Antibody variants against a DUF2288 domain-containing protein

The target, a DUF2288 domain-containing protein from Pseudomonadota: MSESVSRETLEKAKLNQETSKIAWSELQRYFAQGVVLRVDDSLDLIDVSYQVSVDNKSAVEAWVEQGVLGAVSDEQAQSWFADDRELWAVVVRPWVLVQERVQERF

The starting antibody Fv: VH: QVQLVQSGAEVKKPGASVKVSCKASGYTSPFSQTHWVRQAPGQGLEWMGYIQPVLRQTKYNEKFRGKATMTSDTSASTAYMELSSLRSDDTAVYYCARLSLTGVVLEYWGQGTTVTVSS VL: DIVMTQSPSTLSASVGDRVTITCKASQDVDIYLAWYQQKPGKAPKLLISDADDLQSGVPSRFSGSGSGTEFTLTISSLQPDDFATYFCQQSANLPTTFGQGTKLEIK

Predicted structure:
């Protein structure tokens, strides 16, 4: 019997609805301002965006330490610019969190 | 309703260094960027760079690389900018600023810190 | 670096006048231009973002327009509080850059 939905579950559902595929050319402005965050394919974009939205410093610090969350490097931005890469993106103001499409090889 | 409070005015001799602080209060995301902007007397505004310590993101305007060093103390919600090897043309007001909550513009500004370099 | 050039450098006007300040970018900055007001001894105050989006609490007599390389700030009926220096800023590329400023003085 499921009687209620947690605030976390409701907020994650909202973030999922707001997540979209977007070409890098639409994101270059935000990259220039330093507000684009790259989320490694090993992480759930919605979970990461939720933790940022609730200012979970310890979770974010742990992911940055592991190298699975961080700023987009100039090299990465150049690669995405070259083929106008489509990325999954979600806005958590002022941040734009992006994740590359997961390769479906399995 | 972000408030940025900067350290007080400094008078320095050429060759010295100075460290300006910028303490944030009100809504303070641990992920906030702090930008630094200078304004020489009677001059316009020059962007110096920003720091975001939790994300380990620092960008310098190349004009100020080697002159300015930006650091932070996240436990105190305070950003710092140190200027080294001061010269008279480093005399300016130094502002810290933060992005808008709704856009990528500098909405929140500290009151400014006047640094005067004189022999 | 994108150079932002404002004109005029100084503008003399009277209360009630309509004034226009122009900002030109050396490269296409799309709509990513902001306008700031600065009074002596004070920090800049953001007036307009994204070329024409008026910030909350800024009087409606202020307006912005433009895209690409040419932008204008207009004050439709000057008030005594409007005598200040005005700066534009592009945010399309790093380093973000400001115009040299326009000083609006009492005639």
């Amino acid at each position: 019997m499921s009687e209620s939905v947690s605030r976390e579950t409701l907020e994650k559902a909202k973030l999922n609805q707001e997540t979209s595929k977007i070409a890098w050319s639409e994101l270059q402005r935000y990259f220039a301002q330093g507000v684009v965050l790259r989320v490694d394919d090993s992480l759930d974009l919605i979970d990461v965006s939720y933790q940022v939205s609730v200012d979970n410093k310890s979770a974010v610090e742990a992911w940055v330490e592991q190298g699975v969350l961080g700023a987009v490097s100039d090299e990465q931005a150049q690669s995405w610019f070259a083929d106008d890469r489509e990325l999954w993106a979600v806005v958590v103001r002022p941040w734009v969190l992006v994740q590359e499409r997961v390769q479906e090889r399995f | 309703q972000v408030q940025l409070v900067q350290s007080g005015a400094e008078v320095k001799k050429p060759g010295a260094s100075v460290k300006v602080s910028c303490k944030a209060s009100g809504y303070t995301s641990p992920f906030s960027q702090t930008h630094w902007v200078r304004q020489a007397p009677g001059q316009g505004l020059e962007w110096m760079g920003y720091i975001q310590p939790v994300l380990r993101q620092t960008k310098y305007n190349e004009k100020f690389r080697g002159k300015a060093t930006m650091t932070s103390d996240t436990s105190a919600s305070t950003a710092y900018m140190e200027l080294s090897s001061l010269r008279s043309d480093d005399t300016a007001v130094y502002y810290c600023a933060r992005l808008s909550l709704t856009g990528v513009v500098l909405e929140y500004w500290g009151q400014g810190t006047t640094v005067t370099v004189s022999s | 670096d994108i150079v932002m050039t404002q004109s005029p450098s100084t503008l003399s006007a009277s209360v009630g006048d309509r004034v226009t300040i122009t900002c030109k970018a050396s490269q296409d900055v799309d709509i990513y231009l902001a306008w700031y007001q600065q009074k002596p001894g004070k920090a800049p105050k953001l007036l307009i973002s994204d070329a024409d989006d008026l910030q909350s609490g800024v009087p409606s007599r202020f307006s912005g327009s433009g895209s690409g390389t040419e932008f204008t700030l207009t004050i439709s009926s000057l008030q005594p509080d409007d005598f200040a220096t005005y700066f534009c800023q592009q945010s399309a590329n790093l380093p973000t850059t400001f115009g040299q400023g326009t000083k609006l003085e009492i005639k």

The binder's heavy and light chains are marked HC and LC, each numbered sequentially. All structures and outcomes here come from computation, and none is measured.

At the start, CDR-H1 and CDR-H2 cover a hydrophobic patch formed by target Leu37, Val52, Val60 and Trp95, and reach the charged target residues Asp55, Lys57, Glu65 and Asp74. CDR-H3 and the light chain meet the target between Arg29 and Val35. Each round mutates the incumbent, the best design so far, and its mutations carry forward only if the variant ranks higher.

1. What do HC L99V and LC S91D do to predicted binding? They leave it about the same, so the start remains the incumbent. LC Asp91 keeps the hydrogen bond that serine makes to target Gln33, plausibly because it comes from the binder's backbone. HC Val99 gives up only marginal contact with target Gln33 and Val35, while HC Phe31 and Val54 pick up contact with target Lys57.

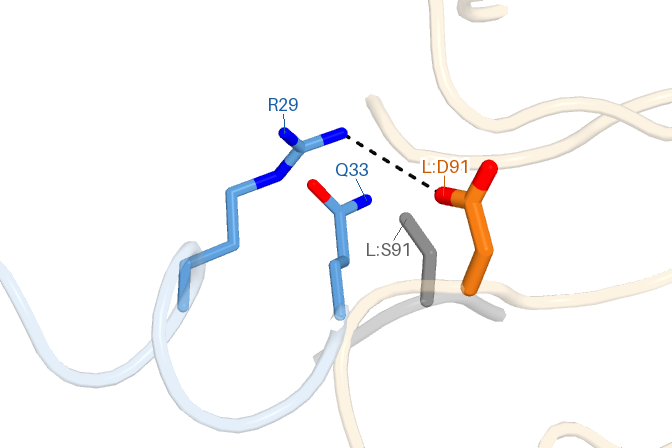
LC S91D is shown with the old side chain in gray, the new one in orange, and target Arg29 and Gln33 in blue. Dashes in these pictures mark polar contacts in a single prediction; only those that persist from model to model count as bonds in the text.

2. Is it true that HC Q33R, HC V104D and LC D50Q would leave binding unaffected? No, predicted binding drops sharply, and the variant cannot be placed reliably. In the incumbent, HC Gln33 hydrogen-bonds to the backbone of target Gln33 and Gly34, HC Val104 rests against target Tyr30, Gln33 and Val35, and LC Asp50 pairs with target Arg29. Each mutation alters charge at a contact, so any could be responsible.

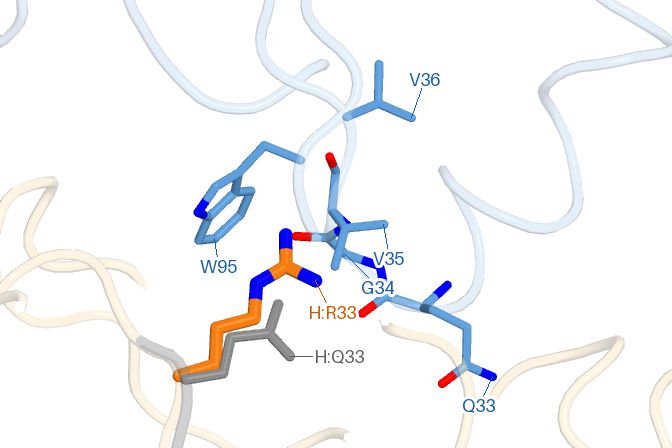
HC Q33R is overlaid on the incumbent's pose, near target Gln33, Gly34 and Trp95.

3. Do HC L55I and LC L94Y push affinity up or down? Neither, by prediction, and the incumbent stays. In CDR-H2, HC Ile55 keeps leucine's contact with target Leu37 and trades target Trp95 for Val64 and Ala71, suggesting that an equally large hydrophobic side chain can serve. LC Tyr94 lies against target Ala32, as leucine does.

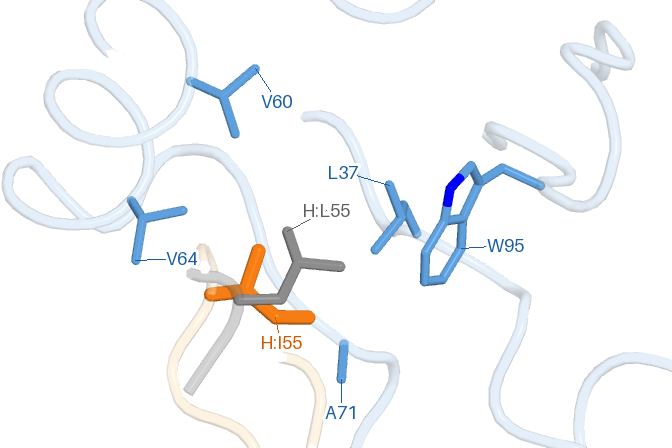
HC L55I appears with target Leu37, Val64, Ala71 and Trp95.

4. How do HC Y50Q and LC S91E affect modelled binding? They impair it, leaving no dependable pose. HC Tyr50 only grazes target Gln33 and Gly34, though its ring may support nearby loops. Since aspartate is tolerated at LC 91, negative charge alone is an unlikely cause; glutamate's extra length or the missing ring is more plausible.

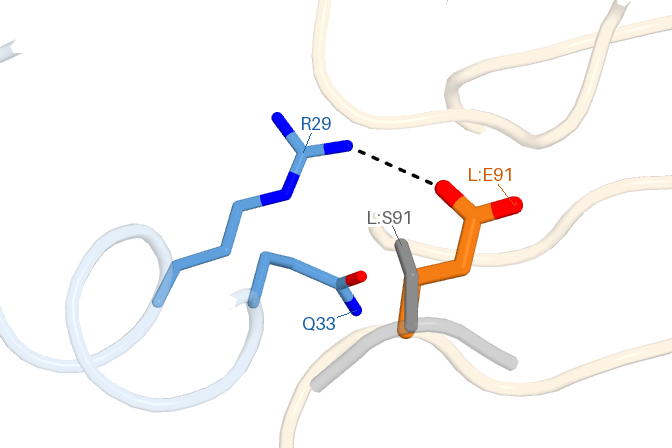
LC S91E appears beside target Arg29 and Gln33.

5. Would binding be unaffected by HC G103K and LC N93A? No, it is predicted to rise, and both mutations carry forward. In CDR-H3, HC Lys103 brushes target Pro94, whereas glycine has no lasting contact. LC Ala93, like asparagine, just reaches target Ala32. These faint contacts do not explain the gain.

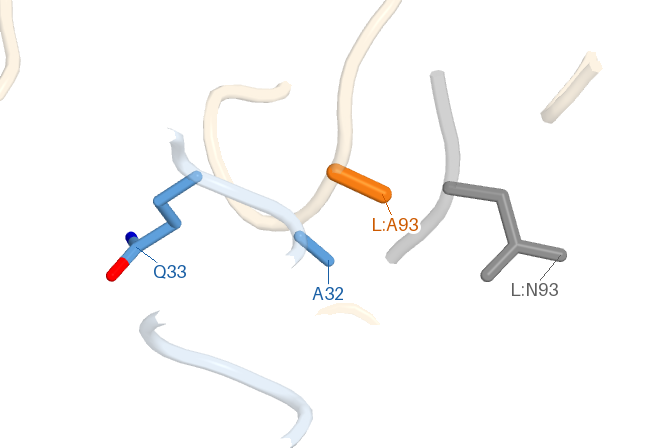
LC N93A is shown with target Ala32 and Gln33.

6. Which way do HC L55D and LC A92T move predicted affinity? Far down, with no trustworthy pose. HC Leu55 sits against target Leu37, and a carboxylate is probably costly to bury beside that nonpolar side chain. LC Ala92 lies at the fringe of target Arg29, Ala32 and Gln33, where the bulkier threonine could also interfere.

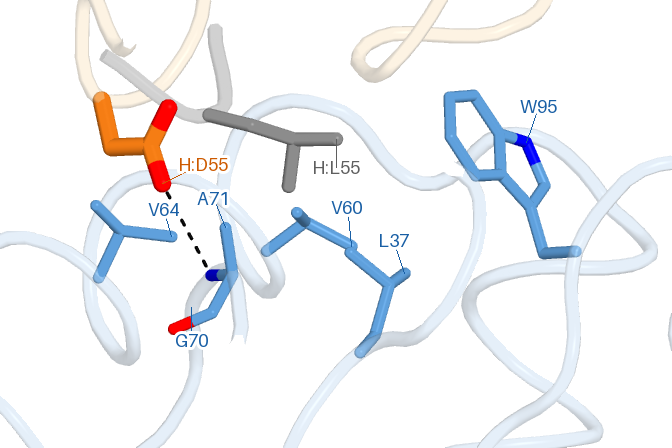
HC L55D appears among target Leu37, Val64, Gly70 and Ala71.

7. What effect do HC P30F and HC Q57F have on computed binding? They enhance it, and both join the incumbent. HC Phe30 keeps proline's contacts with target Asp55 and Lys57, reaches target Val60, and hydrogen-bonds through its backbone to Asp55. HC Phe57 takes glutamine's place against target Ala71. Covering more nonpolar surface may outweigh the loss of packing between HC Leu55 and target Leu37, but neither mutation can be credited alone.

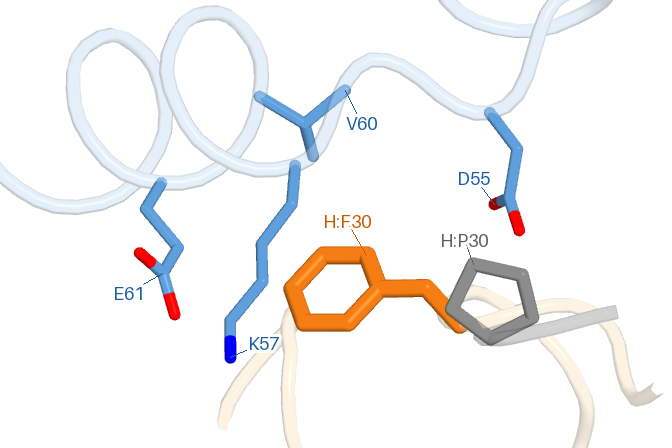
HC P30F is shown with target Asp55, Lys57, Val60 and Glu61.

8. Is it true that HC F30K and HC K103M make no difference to binding? No, predicted binding falls steeply, and the pose is uncertain. Lysine at HC 30 replaces a ring lying on target Asp55, Lys57 and Val60, perhaps losing hydrophobic contact and repelling Lys57. Methionine removes the charge at HC 103, near target Pro94, and may share the blame.

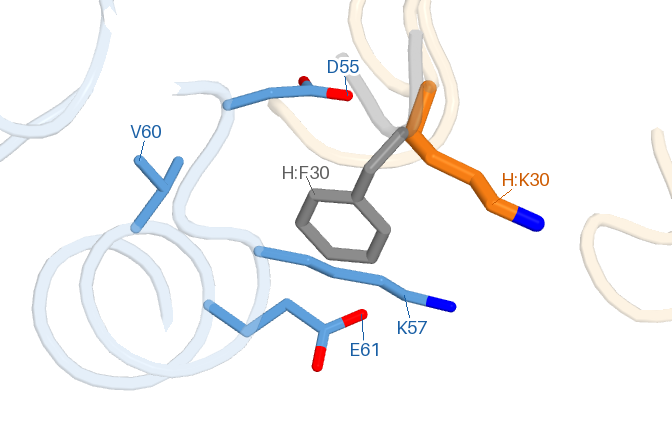
HC F30K appears with target Asp55, Lys57, Val60 and Glu61.

9. Do HC S29N and HC L55V raise or lower expected affinity? They lower it greatly. HC Ser29 hydrogen-bonds to target Asp55, whereas asparagine bonds to and leans on target Trp95. HC Val55 settles on target Gly70, where leucine loosely spans target Leu37, Val64, Gly70 and Ala71. HC Gln33 also loses its packing with Trp95, and LC Leu94 its backbone bond to target Ala32. Other contacts form, suggesting a shift into a poorer overall fit.

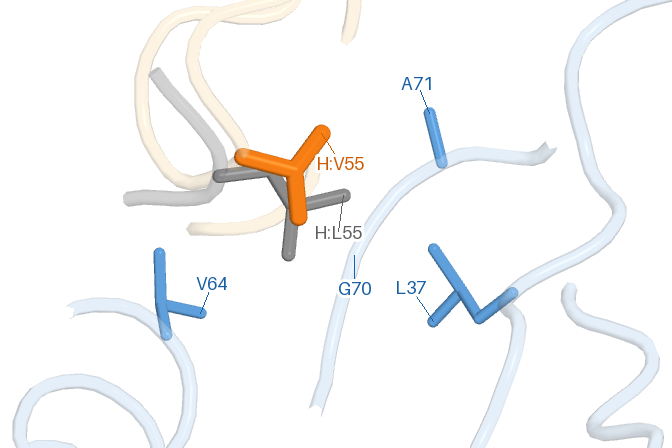
HC L55V is shown among target Leu37, Val64, Gly70 and Ala71.

10. What do HC R56K, T102V and K103R do to predicted binding? They weaken it. In CDR-H2, HC Arg56 lies along target Val64 and forms a salt bridge with target Glu65; lysine holds neither contact despite its matching charge. HC 102 and 103 keep their slight contacts around target Arg93 and Pro94, so losing arginine's reach and broad guanidinium group is the likeliest cause.

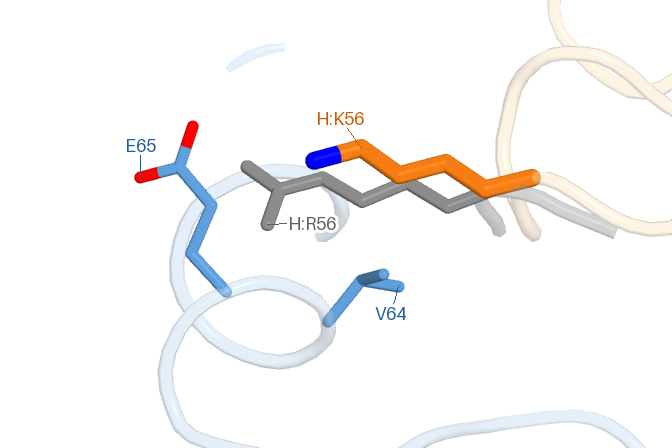
HC R56K appears beside target Val64 and Glu65.

11. Would HC R56H, K59N and L101E leave binding as it is? No, modelled binding drops a long way. HC His56 loses target Val64 and Glu65, and HC Asn59 loses lysine's salt bridge to target Asp74. HC Glu101, like leucine, only skims target Arg93 and Pro94. The broken CDR-H2 salt bridges probably account for the decline.

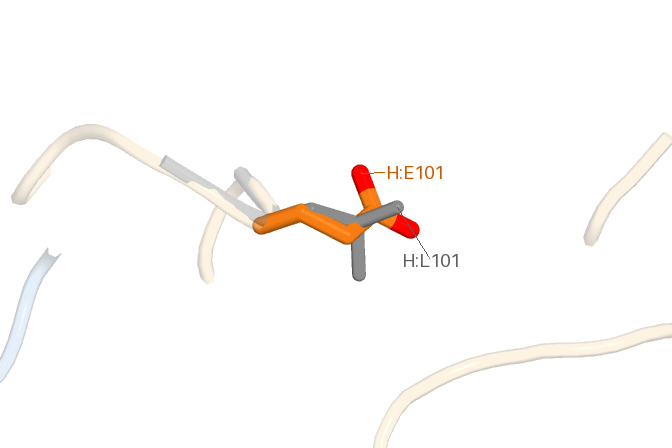
HC L101E is shown with no target residue near enough to draw.

12. Does affinity go up or down with HC F31P and LC A92G? The prediction is far down. HC Phe31 covers target Leu37, Val52, Val60 and Trp95, while proline retains only Trp95, adding a backbone hydrogen bond to it. HC Ser29 also releases target Asp55, although LC Tyr32 gains target Arg29. With LC Gly92 keeping alanine's marginal contacts, the uncovered hydrophobic patch seems the main cost.

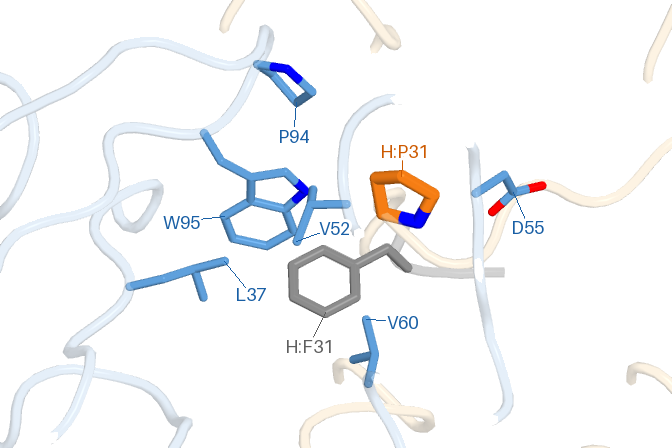
HC F31P appears with target Leu37, Val52, Val60 and Trp95.

13. How do HC S29Q and HC V104K change computed binding? They impair it severely, and no reliable pose emerges. Glutamine may be too long to reproduce serine's hydrogen bond to target Asp55. Lysine brings a long, charged side chain to where HC Val104 fits against target Gln33 and Val35. Either could disrupt the interface.

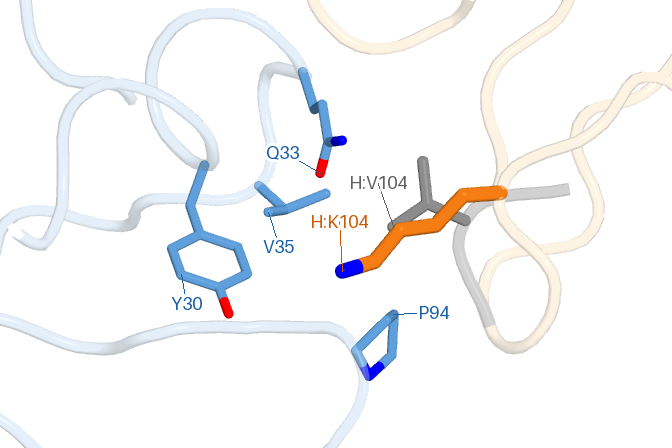
HC V104K is shown with target Tyr30, Gln33, Val35 and Pro94.

14. Is binding indifferent to HC L55D and HC V104I? No, it is predicted to be much weaker. HC Ile104 preserves valine's contacts with target Gln33 and Val35. HC Asp55 exchanges leucine's loose nonpolar contacts for a hydrogen bond to the backbone of target Ala71, while HC Arg56 loses its salt bridge to target Glu65 and HC Ser29 its bond to target Asp55. Taken with round 6, this points toward the aspartate.

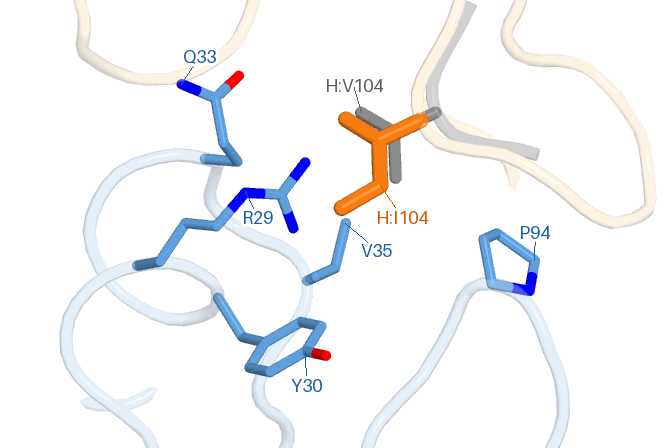
HC V104I appears with target Tyr30, Gln33, Val35 and Pro94.

15. Do HC F30P, F31L and V54G push predicted affinity up or down? Up, and all three carry forward. HC Leu31 covers the same hydrophobic patch as phenylalanine. The restored HC Pro30 leaves target Asp55 and meets target Lys57, Val60 and Glu61, while HC Gly54 gives up valine's contact with Val60 and grazes target Val64. HC Tyr27 now reaches Asp55, and the HC Thr28 backbone bonds to Lys57. CDR-H1 may be seated better, even though HC Ser29 loses Asp55 and HC Gln52 loses target Trp95.

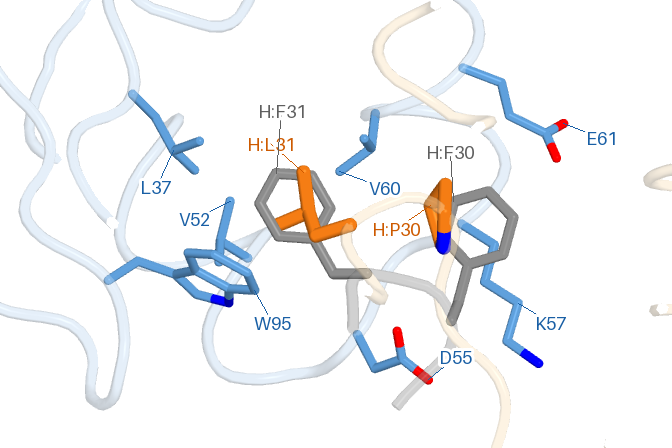
HC F31L and F30P appear with target Leu37, Val52, Lys57, Val60 and Trp95.

16. What do HC L31Y, L101I and K103Y do to expected binding? They reduce it greatly, leaving the pose unresolved. Phenylalanine fits at HC 31 in earlier incumbents, so tyrosine's hydroxyl is more suspect than its ring among target Leu37, Val52, Val60 and Trp95. The other mutations replace residues with little contact near target Pro94, but cannot be excluded.

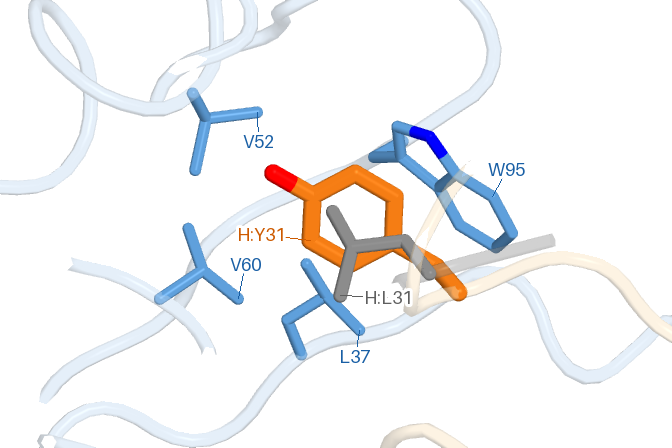
HC L31Y is shown among target Leu37, Val52, Val60 and Trp95.

17. Is it true that HC L101E and LC T96F would leave binding unaffected? No, predicted binding rises, and both are kept. In CDR-L3, LC Phe96 lightly touches target Gln33, where threonine has no stable contact. HC Glu101 stays at the edge of target Arg93 and Pro94. Attraction to that arginine is conceivable, but no salt bridge appears, and the contacts leave the gain largely unexplained.

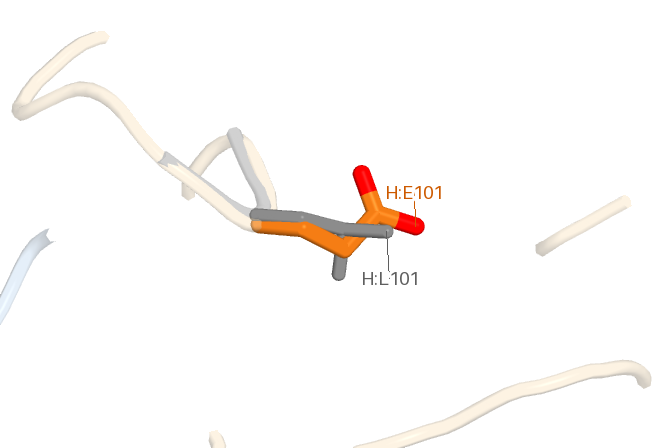
HC L101E is shown without target residues, none being close enough to draw.

The best design overall is the variant from round 17: VH: QVQLVQSGAEVKKPGASVKVSCKASGYTSPLSQTHWVRQAPGQGLEWMGYIQPGLRFTKYNEKFRGKATMTSDTSASTAYMELSSLRSDDTAVYYCARLSETKVVLEYWGQGTTVTVSS VL: DIVMTQSPSTLSASVGDRVTITCKASQDVDIYLAWYQQKPGKAPKLLISDADDLQSGVPSRFSGSGSGTEFTLTISSLQPDDFATYFCQQSAALPFTFGQGTKLEIK

It carries HC F31L, V54G, Q57F, L101E and G103K with LC N93A and T96F. Its predicted binding is far better than that of the start, and its interface is modelled with confidence.

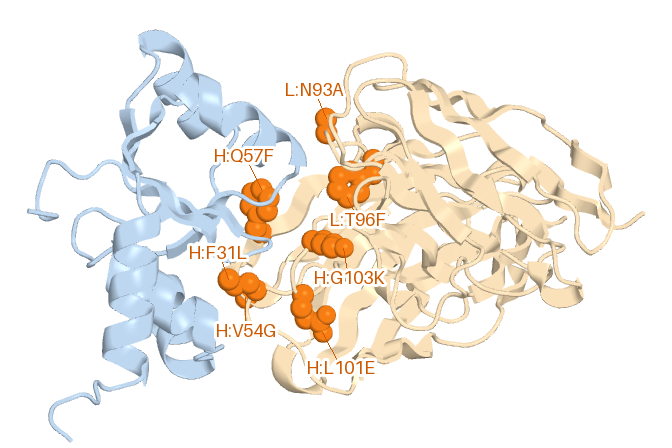
The final complex shows the target in pale blue and the binder in pale orange, with side chains that differ from the start as orange spheres.

Because the mutations come in groups, preferences at single positions remain inferences. The predictions favor hydrophobic side chains across much of the site: leucine or phenylalanine at HC 31 on target Leu37, Val52 and Trp95, and proline or phenylalanine at HC 30 by target Lys57 and Val60. They also favor leucine or isoleucine at HC 55, accept phenylalanine at HC 57 beside target Ala71, and retain valine at HC 104 against target Gln33 and Val35.

Around these, the favored design pairs HC Arg56 with target Glu65 and HC Lys59 with target Asp74. Side-chain hydrogen bonds run from HC Gln33 and Tyr50 to the backbone of target Gly34, and from HC Tyr27 to target Asp55. The backbones of HC Thr28, HC Thr102, LC Ser91 and LC Leu94 bond to target Lys57, Arg93, Gln33 and Ala32, respectively, so loop shape probably matters there.

The predictions disfavor variants that put charge at HC 30, 55 or 104, place proline or tyrosine at HC 31, enlarge HC Ser29, or give up the CDR-H2 salt bridges, even by exchanging arginine for lysine.